User: Which surface does this nanobody cover on its target, a mitochondrial import inner membrane translocase subunit from Neoheterodontei?

Target: MDFSSGSSGGFKNKDVESQLRAVQNEINMKLAMEKLQLATDKCFRKCVNKPGSSLDSYQQKCLANCTDRYFDAEELVSRSLLTRMQSEAGV

Starting nanobody: QVQLVESGGGVVQPGRSLRLSCAASGSISSIYEMGWYRQAPGKQRELVASINIRRGRINYADSVKGRFTISRDNSKNTMYLQMNSLKPEDTAVYYCYAFLADVYGGFIVNAELYWGQGTQVTVSS

Co-folded model of the target and the binder:
């Protein structure tokens, strides 16, 4: 992907670029929080059938595996998209 | 910024071995995963092996399982690919990559992907 936005002059571009990065970071943090909430809900529903005084070893392993699948999916998608975008930019 | 320098490529006969190295330098604290892609002439770049440094997971393409081994030396920030029982089908340019990510609750906030310049591996008689 050929990205050229956020640059339009010297000193003012630097300030605008910094503000855009801050907004992008806030958006990315919010999206990550939404993924965390979704994974928590789905893995809890899958692995915890009845609340008790503590989680047994089966439930703990189930939760660890379930959350790992969400992490696996996200990193695969992120890497694959970045790879494709960089290939389309000609390198 | 991260710089990646590959080495170890060459021309070998079928059945022989090669060991590729990928040295990482620069702002390496955010490296989430490292690995190898390869690209044969006329084909798309494909994942060969990866090592997820943060979660400790290793993955291999089916075509190289049992023949290739990925590893790393934390003290040298160097990743290795041991390629045994090489076949003509393994002929390709091999690219080291570094996937950098900041995370929140295990989910990616930011991601960047860096590549080495590639090293040629040719397997022919």
């Amino acid at each position: 992907m050929d990205f050229s936005s956020g640059s339009s002059g010297g000193f003012k571009n630097k300030d605008v670029e910094s503000q855009l990065r801050a907004v992008q970071n806030e958006i990315n943090m919010k999206l990550a929080m939404e993924k965390l909430q979704l994974a928590t809900d789905k893995c809890f529903r899958k692995c915890v059938n009845k609340p008790g005084s503590s989680l047994d070893s089966y439930q703990q392993k189930c939760l660890a595996n379930c959350t790992d699948r969400y992490f696996d999916a996200e990193e695969l998608v992120s890497r694959s998209l970045l790879t494709r975008m960089q290939s389309e930019a000609g390198v | 910024q991260v710089q990646l320098v590959e080495s170890g490529g060459g021309v070998v006969q079928p059945g022989r071995s090669l060991r590729l190295s990928c040295a990482a330098s620069g702002s390496i604290s955010s490296i989430y995963e490292m690995g190898w892609y390869r690209q044969a002439p006329g084909k798309q770049r494909e994942l060969v092996a990866s090592i997820n440094i943060r979660r400790g997971r290793i993955n291999y393409a089916d075509s190289v399982k049992g023949r290739f081994t990925i590893s790393r030396d934390n003290s040298k920030n160097t990743m290795y690919l041991q390629m045994n029982s090489l076949k003509p089908e393994d002929t390709a340019v091999y690219y080291c990559y570094a996937f950098l990510a900041d995370v929140y609750g295990g989910f990616i906030v930011n991601a960047e992907l860096y590549w080495g310049q590639g090293t040629q591996v040719t397997v022919s008689s």

Model: It covers two helical stretches of the target. One offers greasy side chains around Met29 and Leu36; the other runs from acidic Asp68, Asp72 and Glu75 to Arg79 and Gln86. Every structure and binding verdict here comes from prediction, not measurement. Numbering is sequential along each chain, without an antibody scheme.

User: What does p.Phe99His + p.Gly105Leu do?

Model: Computed binding goes up, making this design the current lead. In CDR3, His99 hydrogen-bonds to target Ser78, where phenylalanine only packs. Leu105 lies against target Met29, Ala32 and Met33, a hydrophobic patch glycine cannot fill. Either replacement could explain the gain.

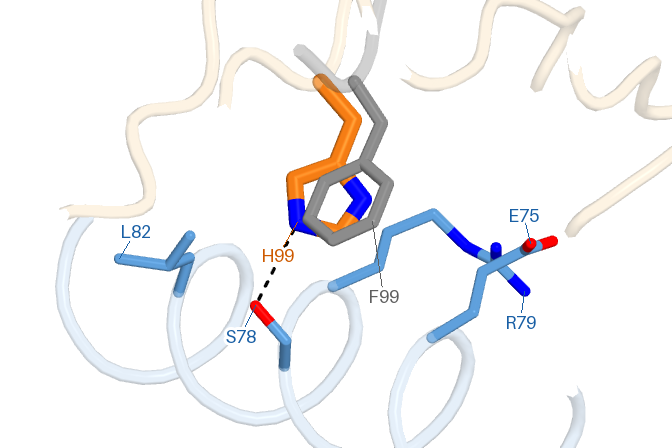
Binder p.Phe99His near target Glu75, Ser78, Arg79 and Leu82, with the old side chain gray, the new orange and the target blue. Here and below, any dashes link polar atoms that lie close in one sampled model; the description keeps to bonds found in a majority of the models.

User: And p.Glu33Ser + p.Glu112Asp?

Model: The pair is predicted to be tolerated, without gain, so the lead stays. In CDR1, Ser33 trades a salt bridge with target Arg79 for a hydrogen bond to target Glu75, perhaps breaking even by relieving charge repulsion. Binder position 112 remains peripheral.

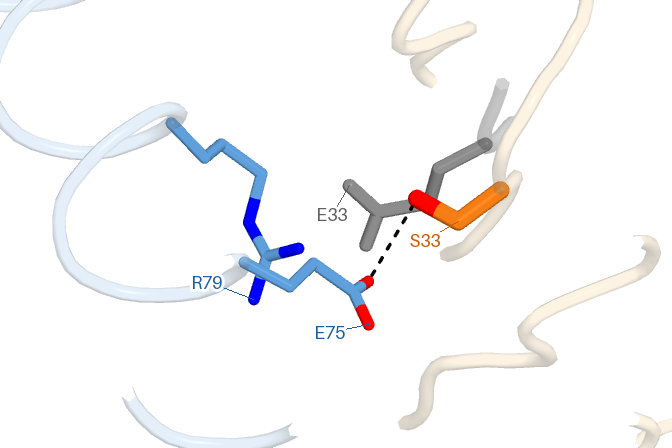
Binder p.Glu33Ser beside target Glu75 and Arg79.

User: What about p.Tyr32Asn + p.Gly106Arg?

Model: The modelled interface deteriorates sharply. Asn32 only grazes target Glu75, where tyrosine rests its ring, while Arg106 meets target Phe71. Lost packing or lost glycine flexibility may be responsible.

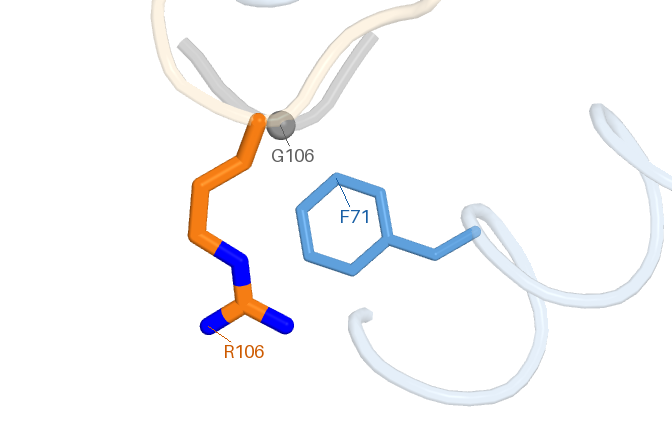
Binder p.Gly106Arg beside target Phe71.

User: How does p.Tyr32His + p.Arg57Trp fare?

Model: Computed binding holds about level, and neither replacement is kept. His32 hydrogen-bonds to target Glu75. In CDR2, Trp57 gives up the salt bridge to target Asp72 but spreads over Asp72, Glu75 and Leu76, which may compensate.

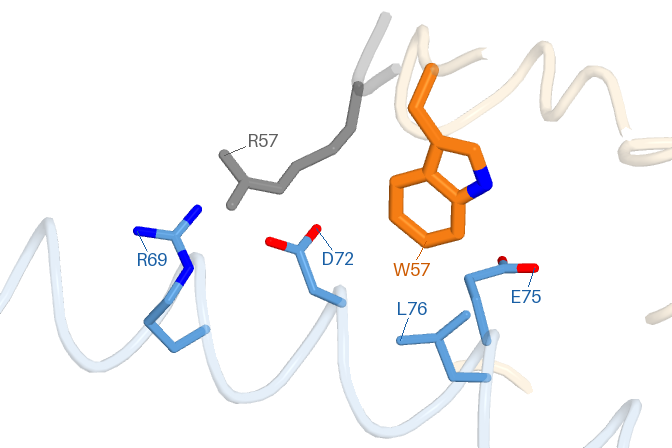
Binder p.Arg57Trp with target Arg69, Asp72, Glu75 and Leu76.

User: And p.Glu33Asp + p.Tyr104Trp?

Model: This design is favored by the calculation and becomes the current lead. The shorter Asp33 retains the salt bridge to target Arg79. Trp104 loses tyrosine's hydrogen bond to target Asn25 but still covers Asn25, Asn28 and Met29, possibly more fully with its larger ring. Neither replacement is tested alone.

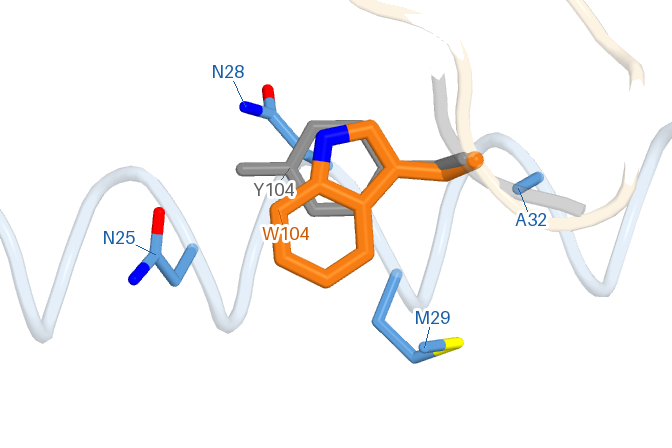
Binder p.Tyr104Trp with target Asn25, Asn28, Met29 and Ala32.

User: What follows from p.Phe107Leu + p.Glu112Ala?

Model: Computed binding goes down. Phe107 in CDR3 spans both target helices, touching Lys35, Leu36, Ala39, Phe71 and Glu74. Leucine shifts to target Asn28, Leu31 and Ala32 on just one. Ala112 stays marginal, so the lost bridging seems the likelier cause.

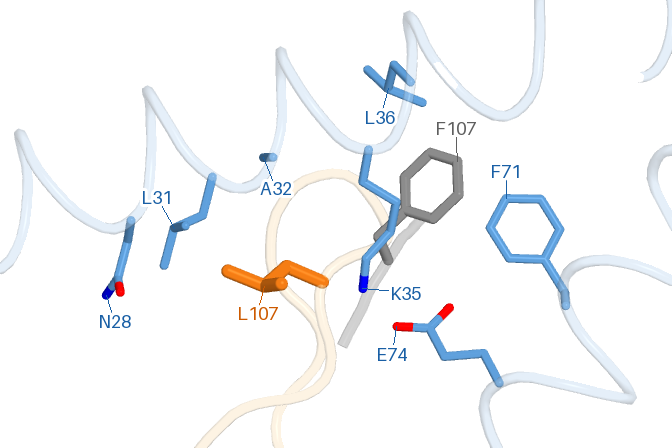
Binder p.Phe107Leu amid target Asn28, Leu31, Ala32, Lys35, Leu36, Phe71 and Glu74.

User: What about p.Arg57Ser + p.Gly106Ser?

Model: It is far less likely to bind, by the model, which finds no reliable placement. Serine cannot reproduce Arg57's salt bridges to target Asp68 and Asp72. Since the earlier tryptophan design copes without that charge, lost bulk or a stiffened CDR3 may matter more.

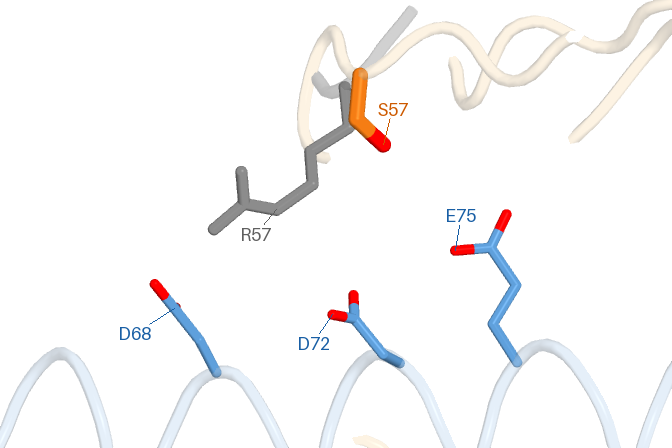
Binder p.Arg57Ser near target Asp68, Asp72 and Glu75.

User: And p.His99Tyr + p.Ile108Tyr?

Model: The calculation strongly disfavors it, leaving the docking uncertain. In the lead, His99 hydrogen-bonds to target Ser78, and Ile108's backbone to target Lys35 and Glu74. Two bulky rings might crowd these close contacts.

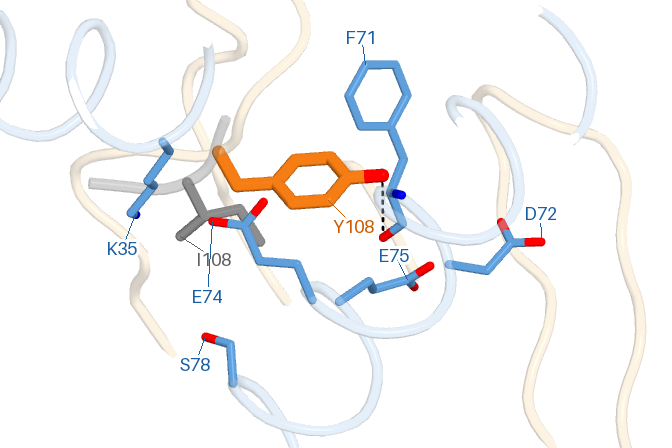
Binder p.Ile108Tyr amid target Lys35, Phe71, Asp72, Glu74, Glu75 and Ser78.

User: How about p.Phe107Met + p.Leu113Thr?

Model: This is predicted to be very damaging, and no dependable complex emerges. Methionine lacks the ring that spans the helices, and threonine is smaller and more polar than the leucine against target Leu82, Thr83 and Gln86. Both could weaken packing.

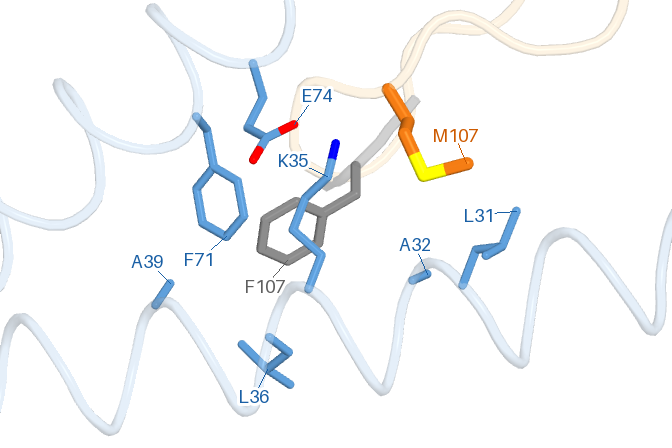
Binder p.Phe107Met amid target residues including Lys35, Leu36, Phe71 and Glu74.

User: What does p.Tyr97Trp + p.Glu112Asn do?

Model: The modelled interface deteriorates. Trp97 still leans on target Arg79 but loses tyrosine's hydrogen bond, and the binder's framework Tyr37 loses its own to that arginine. Asn112 hardly touches the target, suggesting those bonds explain the cost.

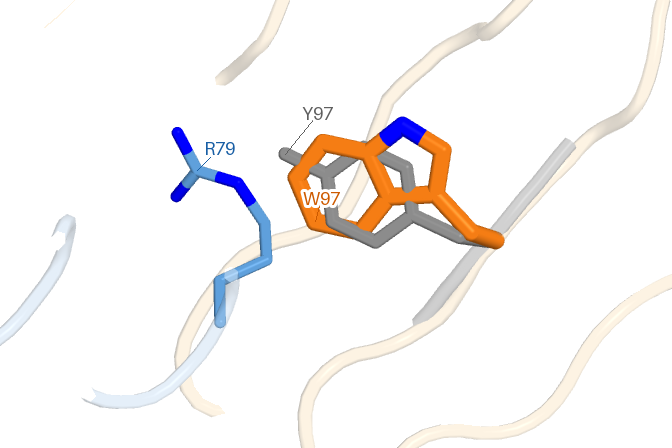
Binder p.Tyr97Trp beside target Arg79.

User: And p.Asp33Ser + p.Arg54Tyr + p.Glu112Asp?

Model: The combination is predicted to be advantageous and becomes the current lead. Ser33 replaces a like charge near target Glu75 with a hydrogen bond, and binder His99 gains one there too. Tyr54 makes no lasting contact, and Asp112 only brushes target Leu82. Ser33 with Asp112 brings no gain in the earlier design, so Tyr54 or the changed background may contribute.

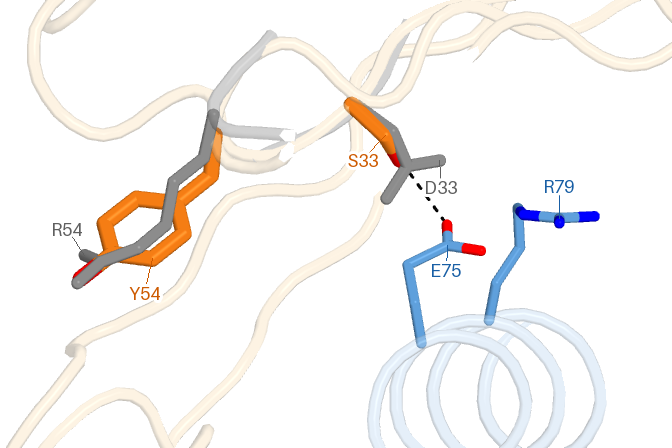
Binder p.Asp33Ser + p.Arg54Tyr with target Glu75 and Arg79.

User: What about p.Phe107Tyr + p.Asp112Phe?

Model: Computed binding drops steeply, with no trustworthy arrangement. Tyr107's hydroxyl may fit poorly among target Leu36, Tyr70 and Phe71, or a greasy Phe112 may disturb the loop.

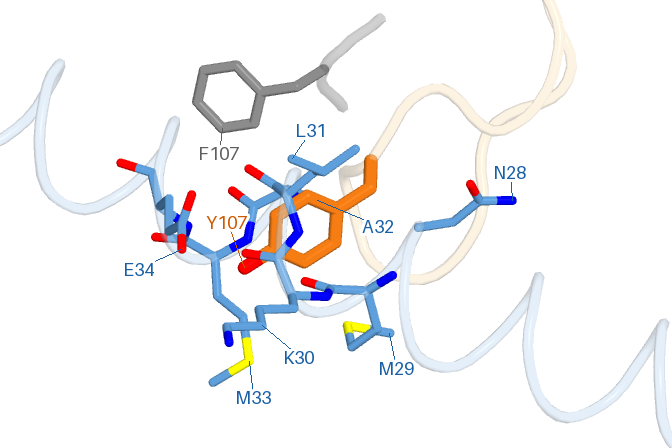
Binder p.Phe107Tyr laid onto the lead's pose, with target Asn28 through Glu34.

User: And p.Ser33Glu + p.Asp112Glu?

Model: The model makes this design much less likely to bind and cannot place it confidently. Glu33 would return negative charge beside target Glu75. Yet earlier leads carry both glutamates, so the contacts do not explain so large a fall.

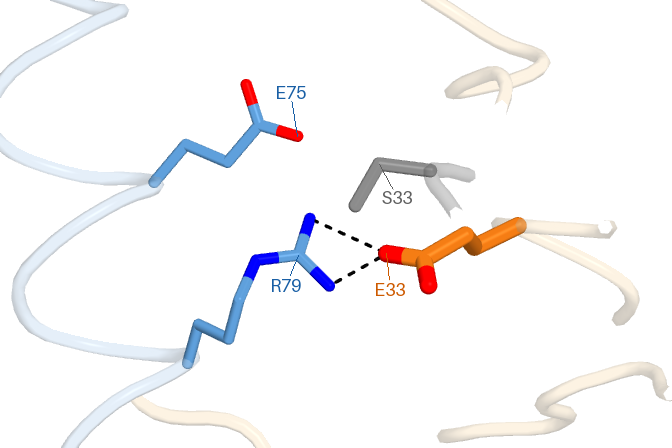
Binder p.Ser33Glu beside target Glu75 and Arg79.

User: How does p.Arg55Asn + p.Gly106Asp + p.Leu113Phe fare?

Model: It is heavily disfavored by the calculation, and its orientation is unresolved. Asn55 may lose arginine's reach to target Phe71, Asp106 could repel target Glu74, and Phe113 might crowd target Leu82. Their effects cannot be separated.

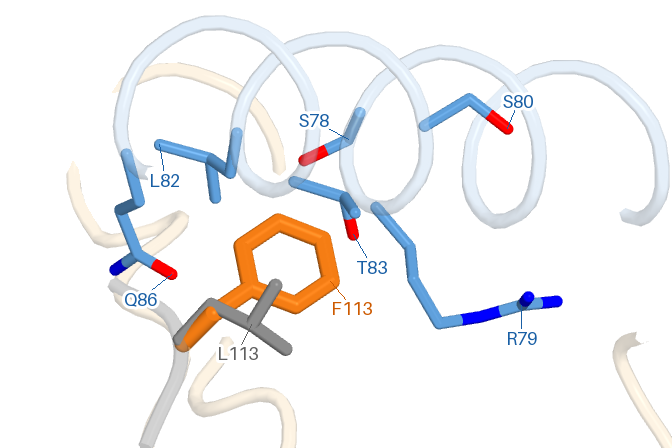
Binder p.Leu113Phe laid onto the lead's pose, near target Arg79, Leu82, Thr83 and Gln86.

User: What about p.Tyr97Val + p.Phe107Met + p.Leu113Phe?

Model: Computed binding falls a long way, without a credible pose. Valine cannot supply Tyr97's hydrogen bond to target Arg79, and the other replacements reshape two hydrophobic contacts, plausibly loosening CDR3 in several places.

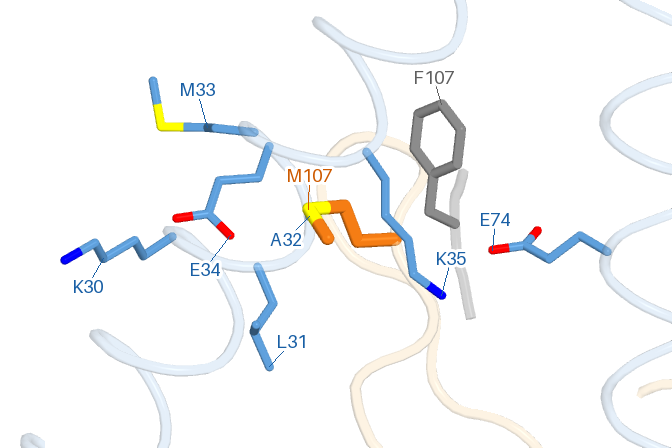
Binder p.Phe107Met laid onto the lead's pose, with target Lys30 through Lys35 and Glu74.

User: And p.Tyr97Arg + p.Phe107Leu?

Model: The pair is predicted to be severely damaging, with no settled fit. Arg97 would put positive charge against target Arg79, probably compounding the loss of the binder's Phe107 ring.

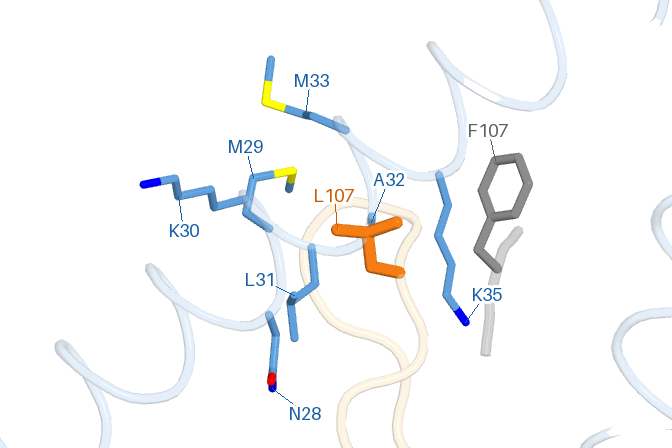
Binder p.Phe107Leu laid onto the lead's pose, with target Asn28 through Met33 and Lys35.

User: What does p.Tyr32Thr + p.Ile108Val do?

Model: The modelled interface deteriorates greatly. Thr32 loses contact with target Glu75. Val108 keeps its backbone hydrogen bonds but no longer reaches that glutamate, and binder His99 lets go of it too. Uncovering it may explain the decline.

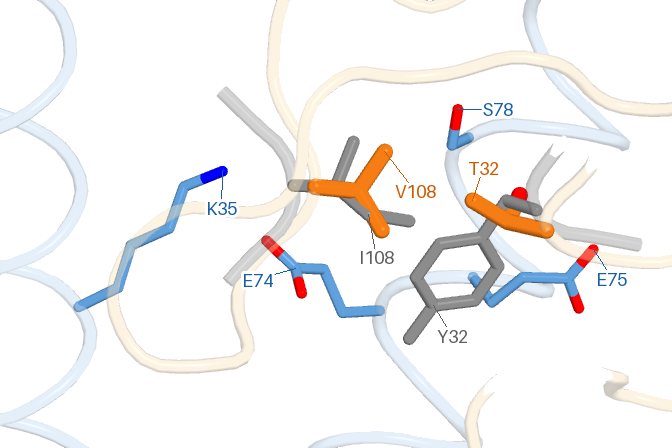
Binder p.Tyr32Thr + p.Ile108Val with target Lys35, Glu74, Glu75 and Ser78.

User: Which design comes out best, and what does this target want?

Model: The best carries p.Glu33Ser + p.Arg54Tyr + p.Phe99His + p.Tyr104Trp + p.Gly105Leu + p.Glu112Asp, and its computed binding is far above the starting nanobody's.

Its sequence: QVQLVESGGGVVQPGRSLRLSCAASGSISSIYSMGWYRQAPGKQRELVASINIYRGRINYADSVKGRFTISRDNSKNTMYLQMNSLKPEDTAVYYCYAHLADVWLGFIVNADLYWGQGTQVTVSS

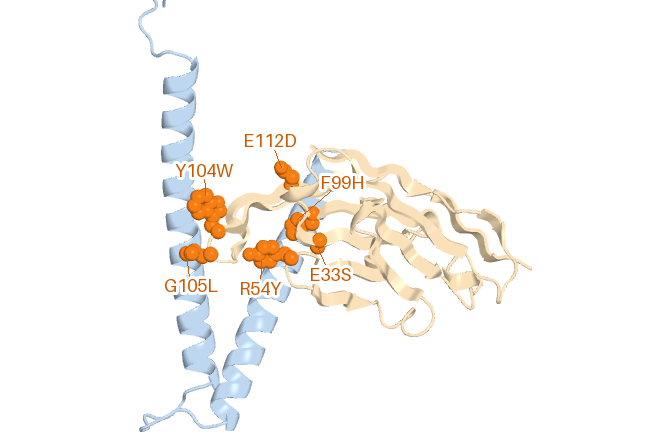
The whole final complex, target pale blue and binder pale orange, with side chains that differ from the start as orange spheres.

The predictions favor a hydrophobic CDR3 stretch: Trp104 and Leu105 around target Met29, Phe107 between the helices, and Ile108 against target Glu74 and Glu75. Further along, binder Leu113 and Trp115 cover target Thr83 and hydrogen-bond to Gln86.

On the charged surface, they favor packing combined with hydrogen bonds: binder Tyr32, Ser33 and His99 around target Glu75, and binder Tyr37 and Tyr97 at target Arg79. A large side chain at binder position 57 appears to suit target Asp72.

They disfavor designs that replace the binder's Phe107, Gly106, Tyr97, Ile108 or Leu113, or put a small nonaromatic residue in place of Tyr32. Because replacements always come together, each positional preference remains an inference.